# Designing a nanobody against a Bacteroidales DUF4393 protein

The target was a DUF4393 domain-containing protein from Bacteroidales, possibly a single domain of the full protein. The site was mostly helical, with adjoining loops, and mixed charged and hydrophobic side chains.

Target sequence: MKKENVIEKGMVAIKGITAMIPVLGGTLTSVWSDIDAIQAKRKHERLEEFYLSLEMEVQKIKEQINESYINQPDFLDVFEQTARHIVNERKEEKRILFRNILLSSITAKECSYDKTEKYLRILEQMNGLELLILRILQNPSEFNRQNGEKIKDPNAPTPGYRNLIIYTRTYFFIEMLSELLNAAQEDVAESIYYLESNRLIVDNVSLSKLQTNGHPIRTLEDKLTSKGKDLIAFIIR

Starting nanobody (VHH): QLQLVESGGGLVQAGGSMRLSCAASRNTFFLYMGWHRQAPGKQRELVAKIGIFGIDYADSVKGRFTISRDNTKNTVYLQMNSLKVEDTAVYYCAAEISNDDDDYWGQGTQVTVSS

Backbone model:
Amino acid sequence: MKKENVIEKGMVAIKGITAMIPVLGGTLTSVWSDIDAIQAKRKHERLEEFYLSLEMEVQKIKEQINESYINQPDFLDVFEQTARHIVNERKEEKRILFRNILLSSITAKECSYDKTEKYLRILEQMNGLELLILRILQNPSEFNRQNGEKIKDPNAPTPGYRNLIIYTRTYFFIEMLSELLNAAQEDVAESIYYLESNRLIVDNVSLSKLQTNGHPIRTLEDKLTSKGKDLIAFIIR
Amino acid sequence: QLQLVESGGGLVQAGGSMRLSCAASRNTFFLYMGWHRQAPGKQRELVAKIGIFGIDYADSVKGRFTISRDNTKNTVYLQMNSLKVEDTAVYYCAAEISNDDDDYWGQGTQVTVSS
Repeated sequence: MKKENVIEKGMVAIKGITAMIPVLGGTLTSVWSDIDAIQAKRKHERLEEFYLSLEMEVQKIKEQINESYINQPDFLDVFEQTARHIVNERKEEKRILFRNILLSSITAKECSYDKTEKYLRILEQMNGLELLILRILQNPSEFNRQNGEKIKDPNAPTPGYRNLIIYTRTYFFIEMLSELLNAAQEDVAESIYYLESNRLIVDNVSLSKLQTNGHPIRTLEDKLTSKGKDLIAFIIR
Repeated sequence: QLQLVESGGGLVQAGGSMRLSCAASRNTFFLYMGWHRQAPGKQRELVAKIGIFGIDYADSVKGRFTISRDNTKNTVYLQMNSLKVEDTAVYYCAAEISNDDDDYWGQGTQVTVSS
């Protein structure tokens, strides 16, 4: 009889992940008796939200799950770390990104504890500005279009004019990014430093400039490293 | 303190269209902005949101509702087309920022779809 082989690949993975939920609930909550009751309630709510959303998402990806990896101790450690990050994260949008890193770790072609643990730490220390910068640098032109073409082409035709003078100008990365973000250049530079220190963006990007007669948004192109692109792929799902 | 103010609600016939607006009282960075709704006797549910990395819609509104954002005005819009009686609810604007607070909610605006 081959019933267990036919029932499939997704079923073993779902049972493994679902069985961890009660165990982690008990383990994580055992230390919450020493904190304020309101904080403990908030942590319990985040944990329940995580479990419910995880069950739903695992069903959607069950055929992609690496069943060999999820049965290893390394996965249990990653799962526990993800849960700890989530219960301590006040922002729902970041909690979703932590969950997405976990989901991406179990469907990745090359599952890795070390890589997943590093991405969880990097995300844990990111603020909203750093996340938005990564979003922009993923596709600056698309973001600019979606936000009302805030960065404009200075050589776009002016109605009623016959003048065809084409202007070449110098555009600075920090200024273009700050304008698109509507953020102070000092705050943007600080966030750029964090992203550089984790090798998510290319070195010395804060000094970057482009002299062009084309669209100035190109000043922001090609600034993600392969690691930065991979992290974004892990959090977007 | 940040305030979210909804506008654009009211009465509309089934099959009609309506646009809701939600303006934030100050310029700040949002992790998301979006809309929830609560019909009488039901739990509040997500309708649509713009997060950092994408837009989400409830299955019940996909293809009929469109969320958009004007970052220059700190305003999010919900274009509601092909309205159904089931869309009758109080619609709440919600936002999440990177600071210490969890969530911000507007006062709500009533949308009533009549047969």

All structures and outcomes here were predicted by computer, and none was measured. Residues are numbered sequentially along each chain, not by an antibody scheme. Each round mutated the binder and compared the result with the best design so far.

## Round 1: Leu31→Arg

Leu31→Arg decreased predicted affinity. In the binder's CDR1 loop, leucine had rested against the target's Lys91 and Glu93, whereas the arginine variant could not be placed reliably. A positive charge near Lys91 may have been unwelcome, even with Glu93 nearby.

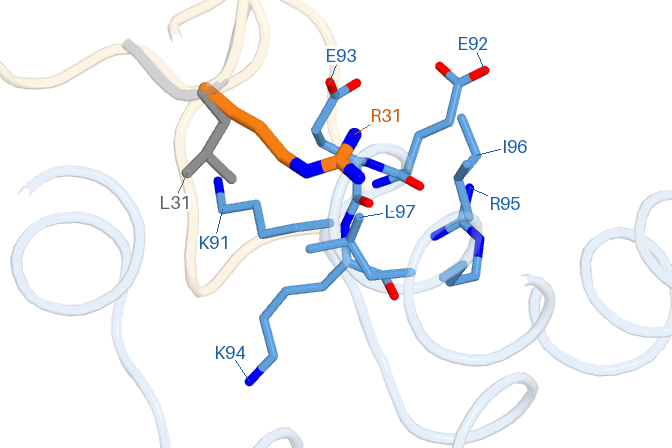
Leu31→Arg overlaid on the earlier pose near target Lys91 and Glu93, with the old side chain gray, the new one orange and target residues blue. The close-ups each come from a single predicted structure, whose polar contacts are dashed; the text follows the consensus of the predictions, so the two can differ.

## Round 2: Ile97→Gly

Ile97→Gly left predicted affinity about the same. In CDR3, a backbone hydrogen bond to the target's Lys91 faded to a glancing contact. Possibly in compensation, binder Asn27 gained a backbone hydrogen bond to target Asn182, and binder Ile52 met target Leu132. The mutation was not kept.

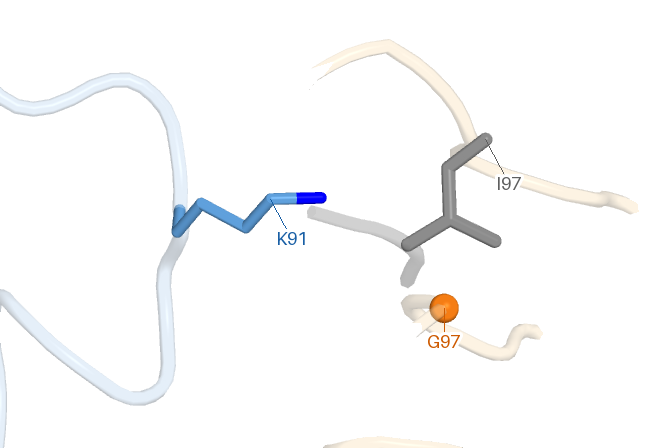
Ile97→Gly beside target Lys91.

## Round 3: Asn27→Pro

The predicted effect of Asn27→Pro was neutral. Both residues only grazed the target's Asn182, suggesting that this CDR1 position contributed little. Asparagine stayed.

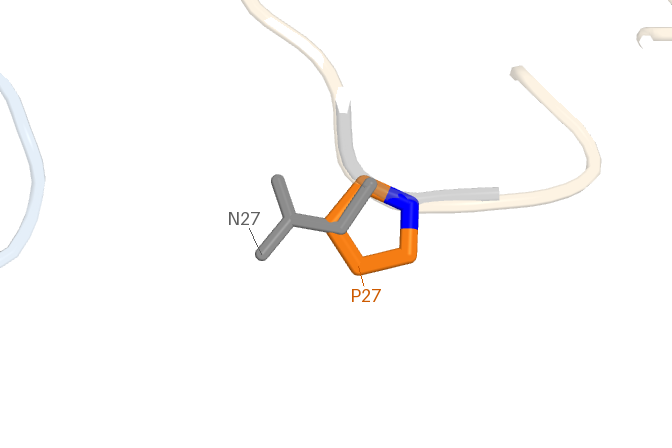
Asn27→Pro, with the old binder overlaid on the new pose and no target residue near enough to draw.

## Round 4: Asn99→Leu

Asn99→Leu had a negative predicted effect. This CDR3 asparagine had made no consistent contact with the target, yet the binder's placement became uncertain with leucine. The contacts did not explain the loss.

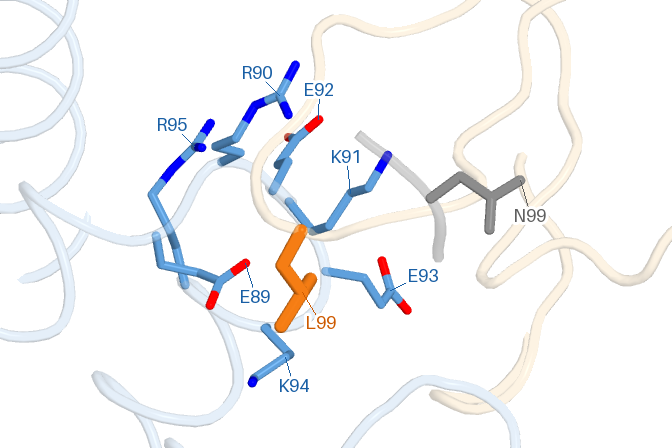
Asn99→Leu overlaid on the earlier pose, with target residues Glu89 through Arg95.

## Round 5: Leu31→Glu

With Leu31→Glu, predicted affinity decreased. Leucine's contacts with target Lys91 and Glu93 again gave way to an uncertain binding arrangement. Since both charges did worse, the position probably preferred a nonpolar group that could lie along the carbon stems of those target side chains.

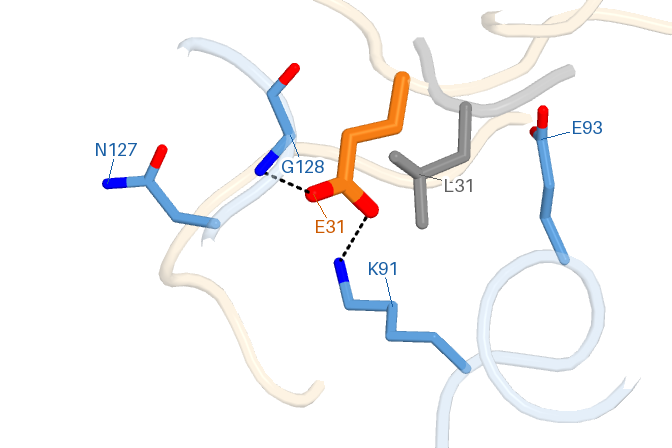
Leu31→Glu among target Lys91, Glu93, Asn127 and Gly128.

## Round 6: Ile52→Trp

The predicted effect of Ile52→Trp was negative. In CDR2, isoleucine had made backbone hydrogen bonds to the target's Glu93 and Arg135 while nestling against Leu131 and Arg135. No dependable placement emerged with tryptophan, whose double ring may have been too bulky. The starting nanobody remained the best design so far.

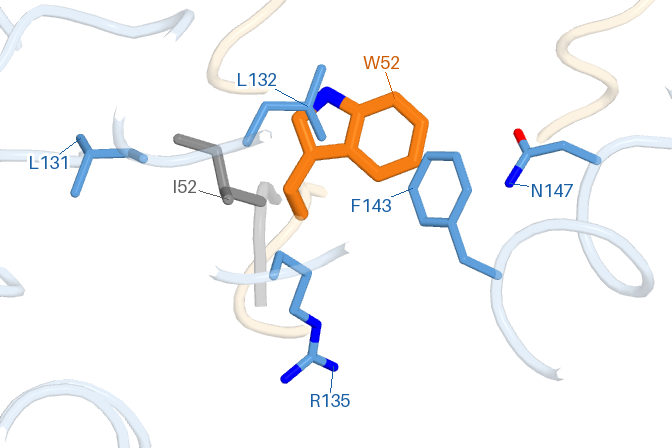
Ile52→Trp with target Leu131, Leu132, Arg135, Phe143 and Asn147.

## Round 7: Ser98→Tyr

Ser98→Tyr increased predicted affinity. The small CDR3 serine had reached only the target's Gly128, while tyrosine also covered Leu129 and Leu132. Elsewhere, binder Phe29 gained contact with target Phe143 and Asn147, and binder Ile52 with Leu132. The ring probably helped by shielding the leucines from water and seating the neighboring loops more closely. Tyr98 was carried forward.

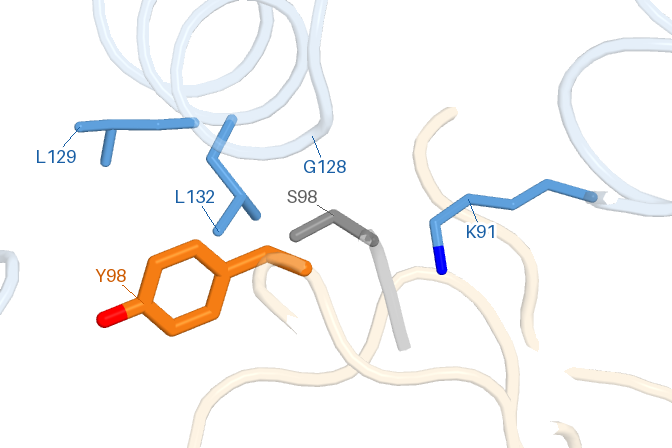
Ser98→Tyr with target Lys91, Gly128, Leu129 and Leu132.

## Round 8: Lys49→Arg

Lys49→Arg had a large positive predicted effect. Arginine preserved this CDR2 position's salt bridge to the target's Glu93 and added contact with Ile96, while binder Tyr32 settled against target Glu92. The charge was unchanged, so shape was the likelier cause: arginine reaches farther, and its flat guanidinium group can pair with a carboxylate while lying against a nonpolar neighbor. Arg49 joined Tyr98 in the best design so far.

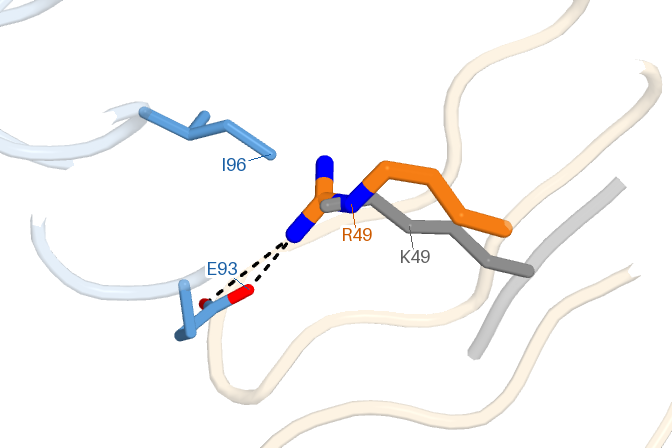
Lys49→Arg beside target Glu93 and Ile96.

## Round 9: Glu96→Tyr

Predicted affinity decreased sharply with Glu96→Tyr. The CDR3 glutamate had lain against the target's Lys91 and Glu92 and hydrogen-bonded to the backbone of Glu92 and Glu93. Tyrosine kept only the Lys91 contact. Binder Leu31 also lost its contacts with Lys91 and Glu93, and binder Tyr32 its hydrogen bond to Glu92, although binder Asp101 gained a backbone hydrogen bond to Lys91.

Glu96 had sat close to a like charge on Glu92, which can look like a flaw. Its grip on the target backbone apparently outweighed that repulsion.

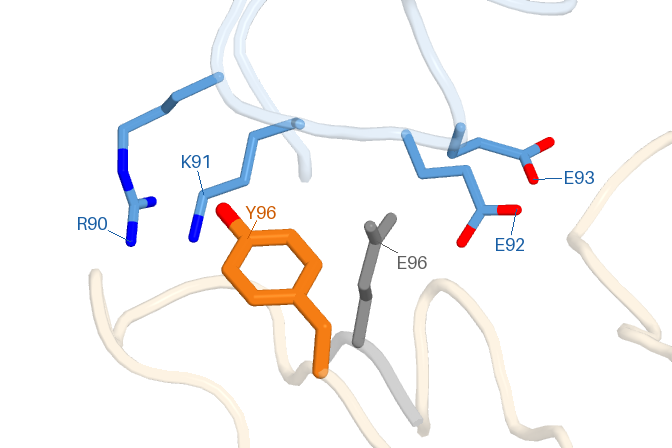
Glu96→Tyr with target Arg90, Lys91, Glu92 and Glu93.

## Round 10: Tyr98→Asp

Tyr98→Asp had a strongly negative predicted effect. Aspartate touched the target's Asn127 and Gly128 and hydrogen-bonded to the Gly128 backbone, but gave up Leu129 and Leu132. Binder Leu31 lost contact with target Lys91, while binder Asp101 reached target Arg90. The new polar contacts seemed a poor exchange for covering the leucines.

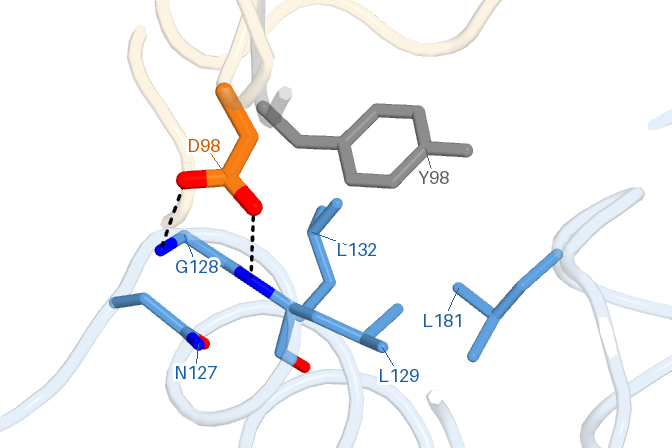
Tyr98→Asp near target Asn127, Gly128, Leu129 and Leu132.

## Round 11: Tyr98→Phe

Predicted affinity was essentially unchanged by Tyr98→Phe. Phenylalanine no longer leaned on the target's Gly128 but still covered Leu129 and Leu132, and its backbone hydrogen-bonded to that of Leu129. Together with the serine and aspartate results, this suggested that the ring mattered more than the hydroxyl. Tyr98 was retained.

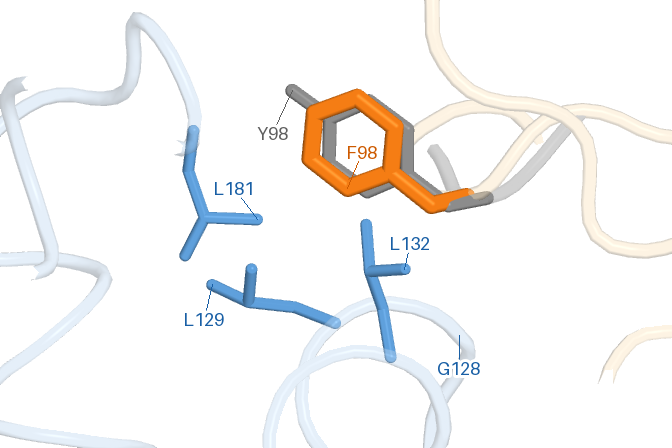
Tyr98→Phe with target Gly128, Leu129, Leu132 and Leu181.

## Round 12: Ile52→His

Ile52→His greatly decreased predicted affinity. In the best design so far, isoleucine touched the target's Glu93, Leu131, Leu132 and Arg135, with a backbone hydrogen bond to Glu93. Histidine kept that bond but otherwise met only Leu132, and the binder shifted on the target. A flat, polar ring probably fitted this largely nonpolar recess poorly.

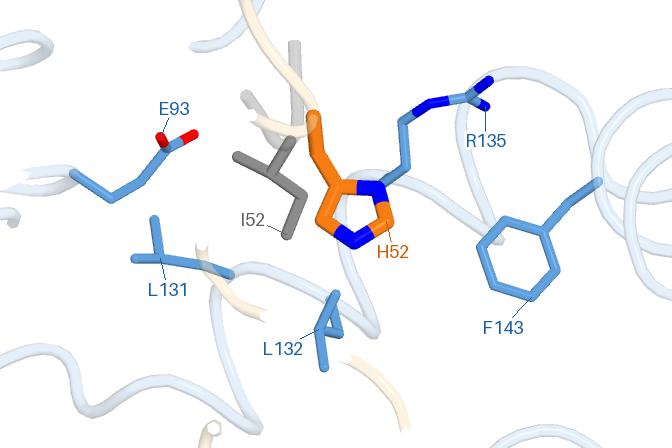
Ile52→His among target Glu93, Leu131, Leu132 and Arg135.

## Round 13: Ile52→Leu

The predicted effect of Ile52→Leu was positive. Leucine stayed against the target's Leu131, Leu132 and Arg135. It no longer pressed on Glu93, but kept the backbone hydrogen bond there and restored the one to Arg135 seen in the starting design. Binder Asp56 also gained a salt bridge with target Arg99.

Leucine and isoleucine are isomers, so moving the branch one carbon away from the backbone may have let CDR2 sit more comfortably. Leu52 was carried forward with Arg49 and Tyr98.

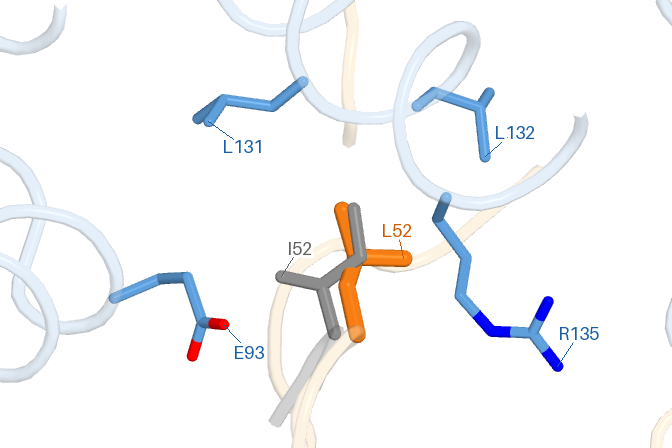
Ile52→Leu with target Glu93, Leu131, Leu132 and Arg135.

## Round 14: Leu31→Phe

Leu31→Phe brought a large decrease in predicted affinity. Phenylalanine kept contact with the target's Glu93 and Gly128 but traded Lys91 for Leu131. Binder Leu52 lost contact with target Leu132, and the salt bridge from binder Asp56 to target Arg99 disappeared. Being nonpolar was apparently not enough here, and the larger ring may have displaced CDR2.

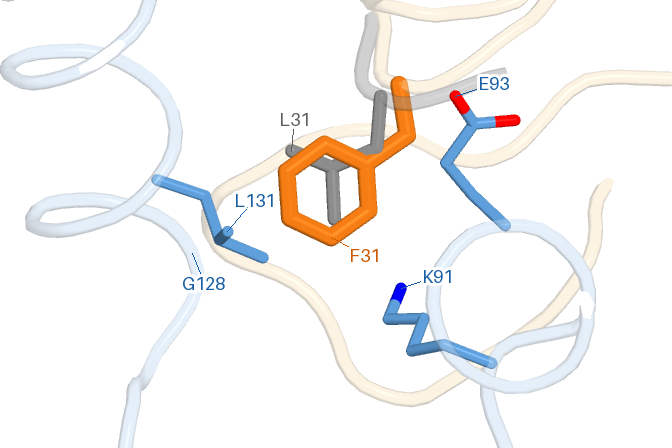
Leu31→Phe among target Lys91, Glu93, Gly128 and Leu131.

## Round 15: Leu52→Val

With Leu52→Val, the predicted effect was strongly negative. Valine touched the target's Glu93 and Arg135 but lost Leu131, Leu132 and the backbone hydrogen bond to Arg135. Binder Asp56 also lost its salt bridge to target Arg99. New contacts from binder Phe53 to target Ile232 and from binder Asp101 to target Arg90 did not compensate. Valine was probably too short to fill the recess, and Leu52 stayed.

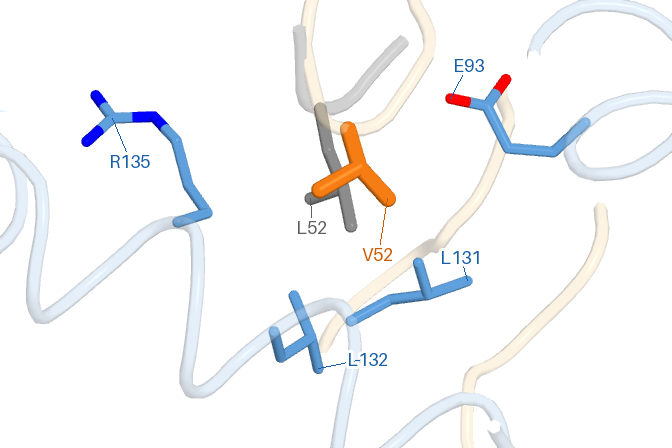
Leu52→Val with target Glu93, Leu131, Leu132 and Arg135.

## The final design and what the predictions favored

The best design overall came from round 13 and carried Lys49→Arg/Ile52→Leu/Ser98→Tyr. Its predicted affinity was far higher than the starting nanobody's, and its interface was modelled with confidence.

Final sequence: QLQLVESGGGLVQAGGSMRLSCAASRNTFFLYMGWHRQAPGKQRELVARIGLFGIDYADSVKGRFTISRDNTKNTVYLQMNSLKVEDTAVYYCAAEIYNDDDDYWGQGTQVTVSS

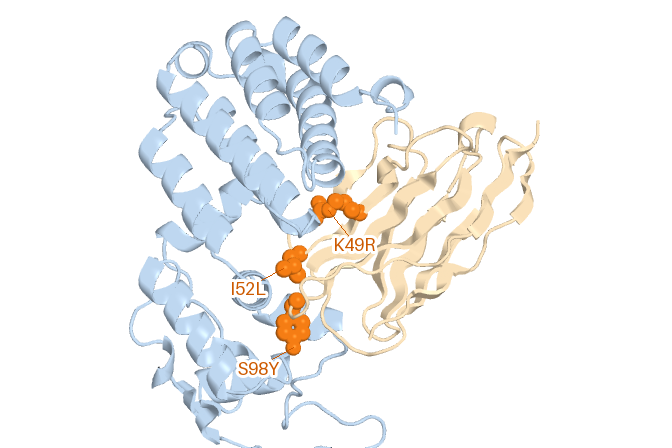
The final complex, with the target pale blue, the binder pale orange and the side chains of Lys49→Arg/Ile52→Leu/Ser98→Tyr as orange spheres.

Over the target's hydrophobic surface, the predictions favored closely fitted side chains. Binder position 98 did best with an aromatic ring, tyrosine or phenylalanine, across target Leu129 and Leu132. Position 52 did best with leucine against target Leu131, Leu132 and Arg135. The binder's Phe29 and Phe53 extended this nonpolar contact, although neither was varied.

Around the target's charged stretch from Lys91 to Glu93, the predictions favored arginine at binder position 49 for its salt bridge and added reach, glutamate at 96 for hydrogen bonds to the target backbone, and leucine at 31. Binder Tyr32 and Asp56 added polar links to target Glu92 and Arg99, respectively.

The predictions disfavored a charge or a large ring at 31, a ring or a shorter side chain at 52, tyrosine at 96, a small polar or acidic residue at 98 and, for unclear reasons, leucine at 99.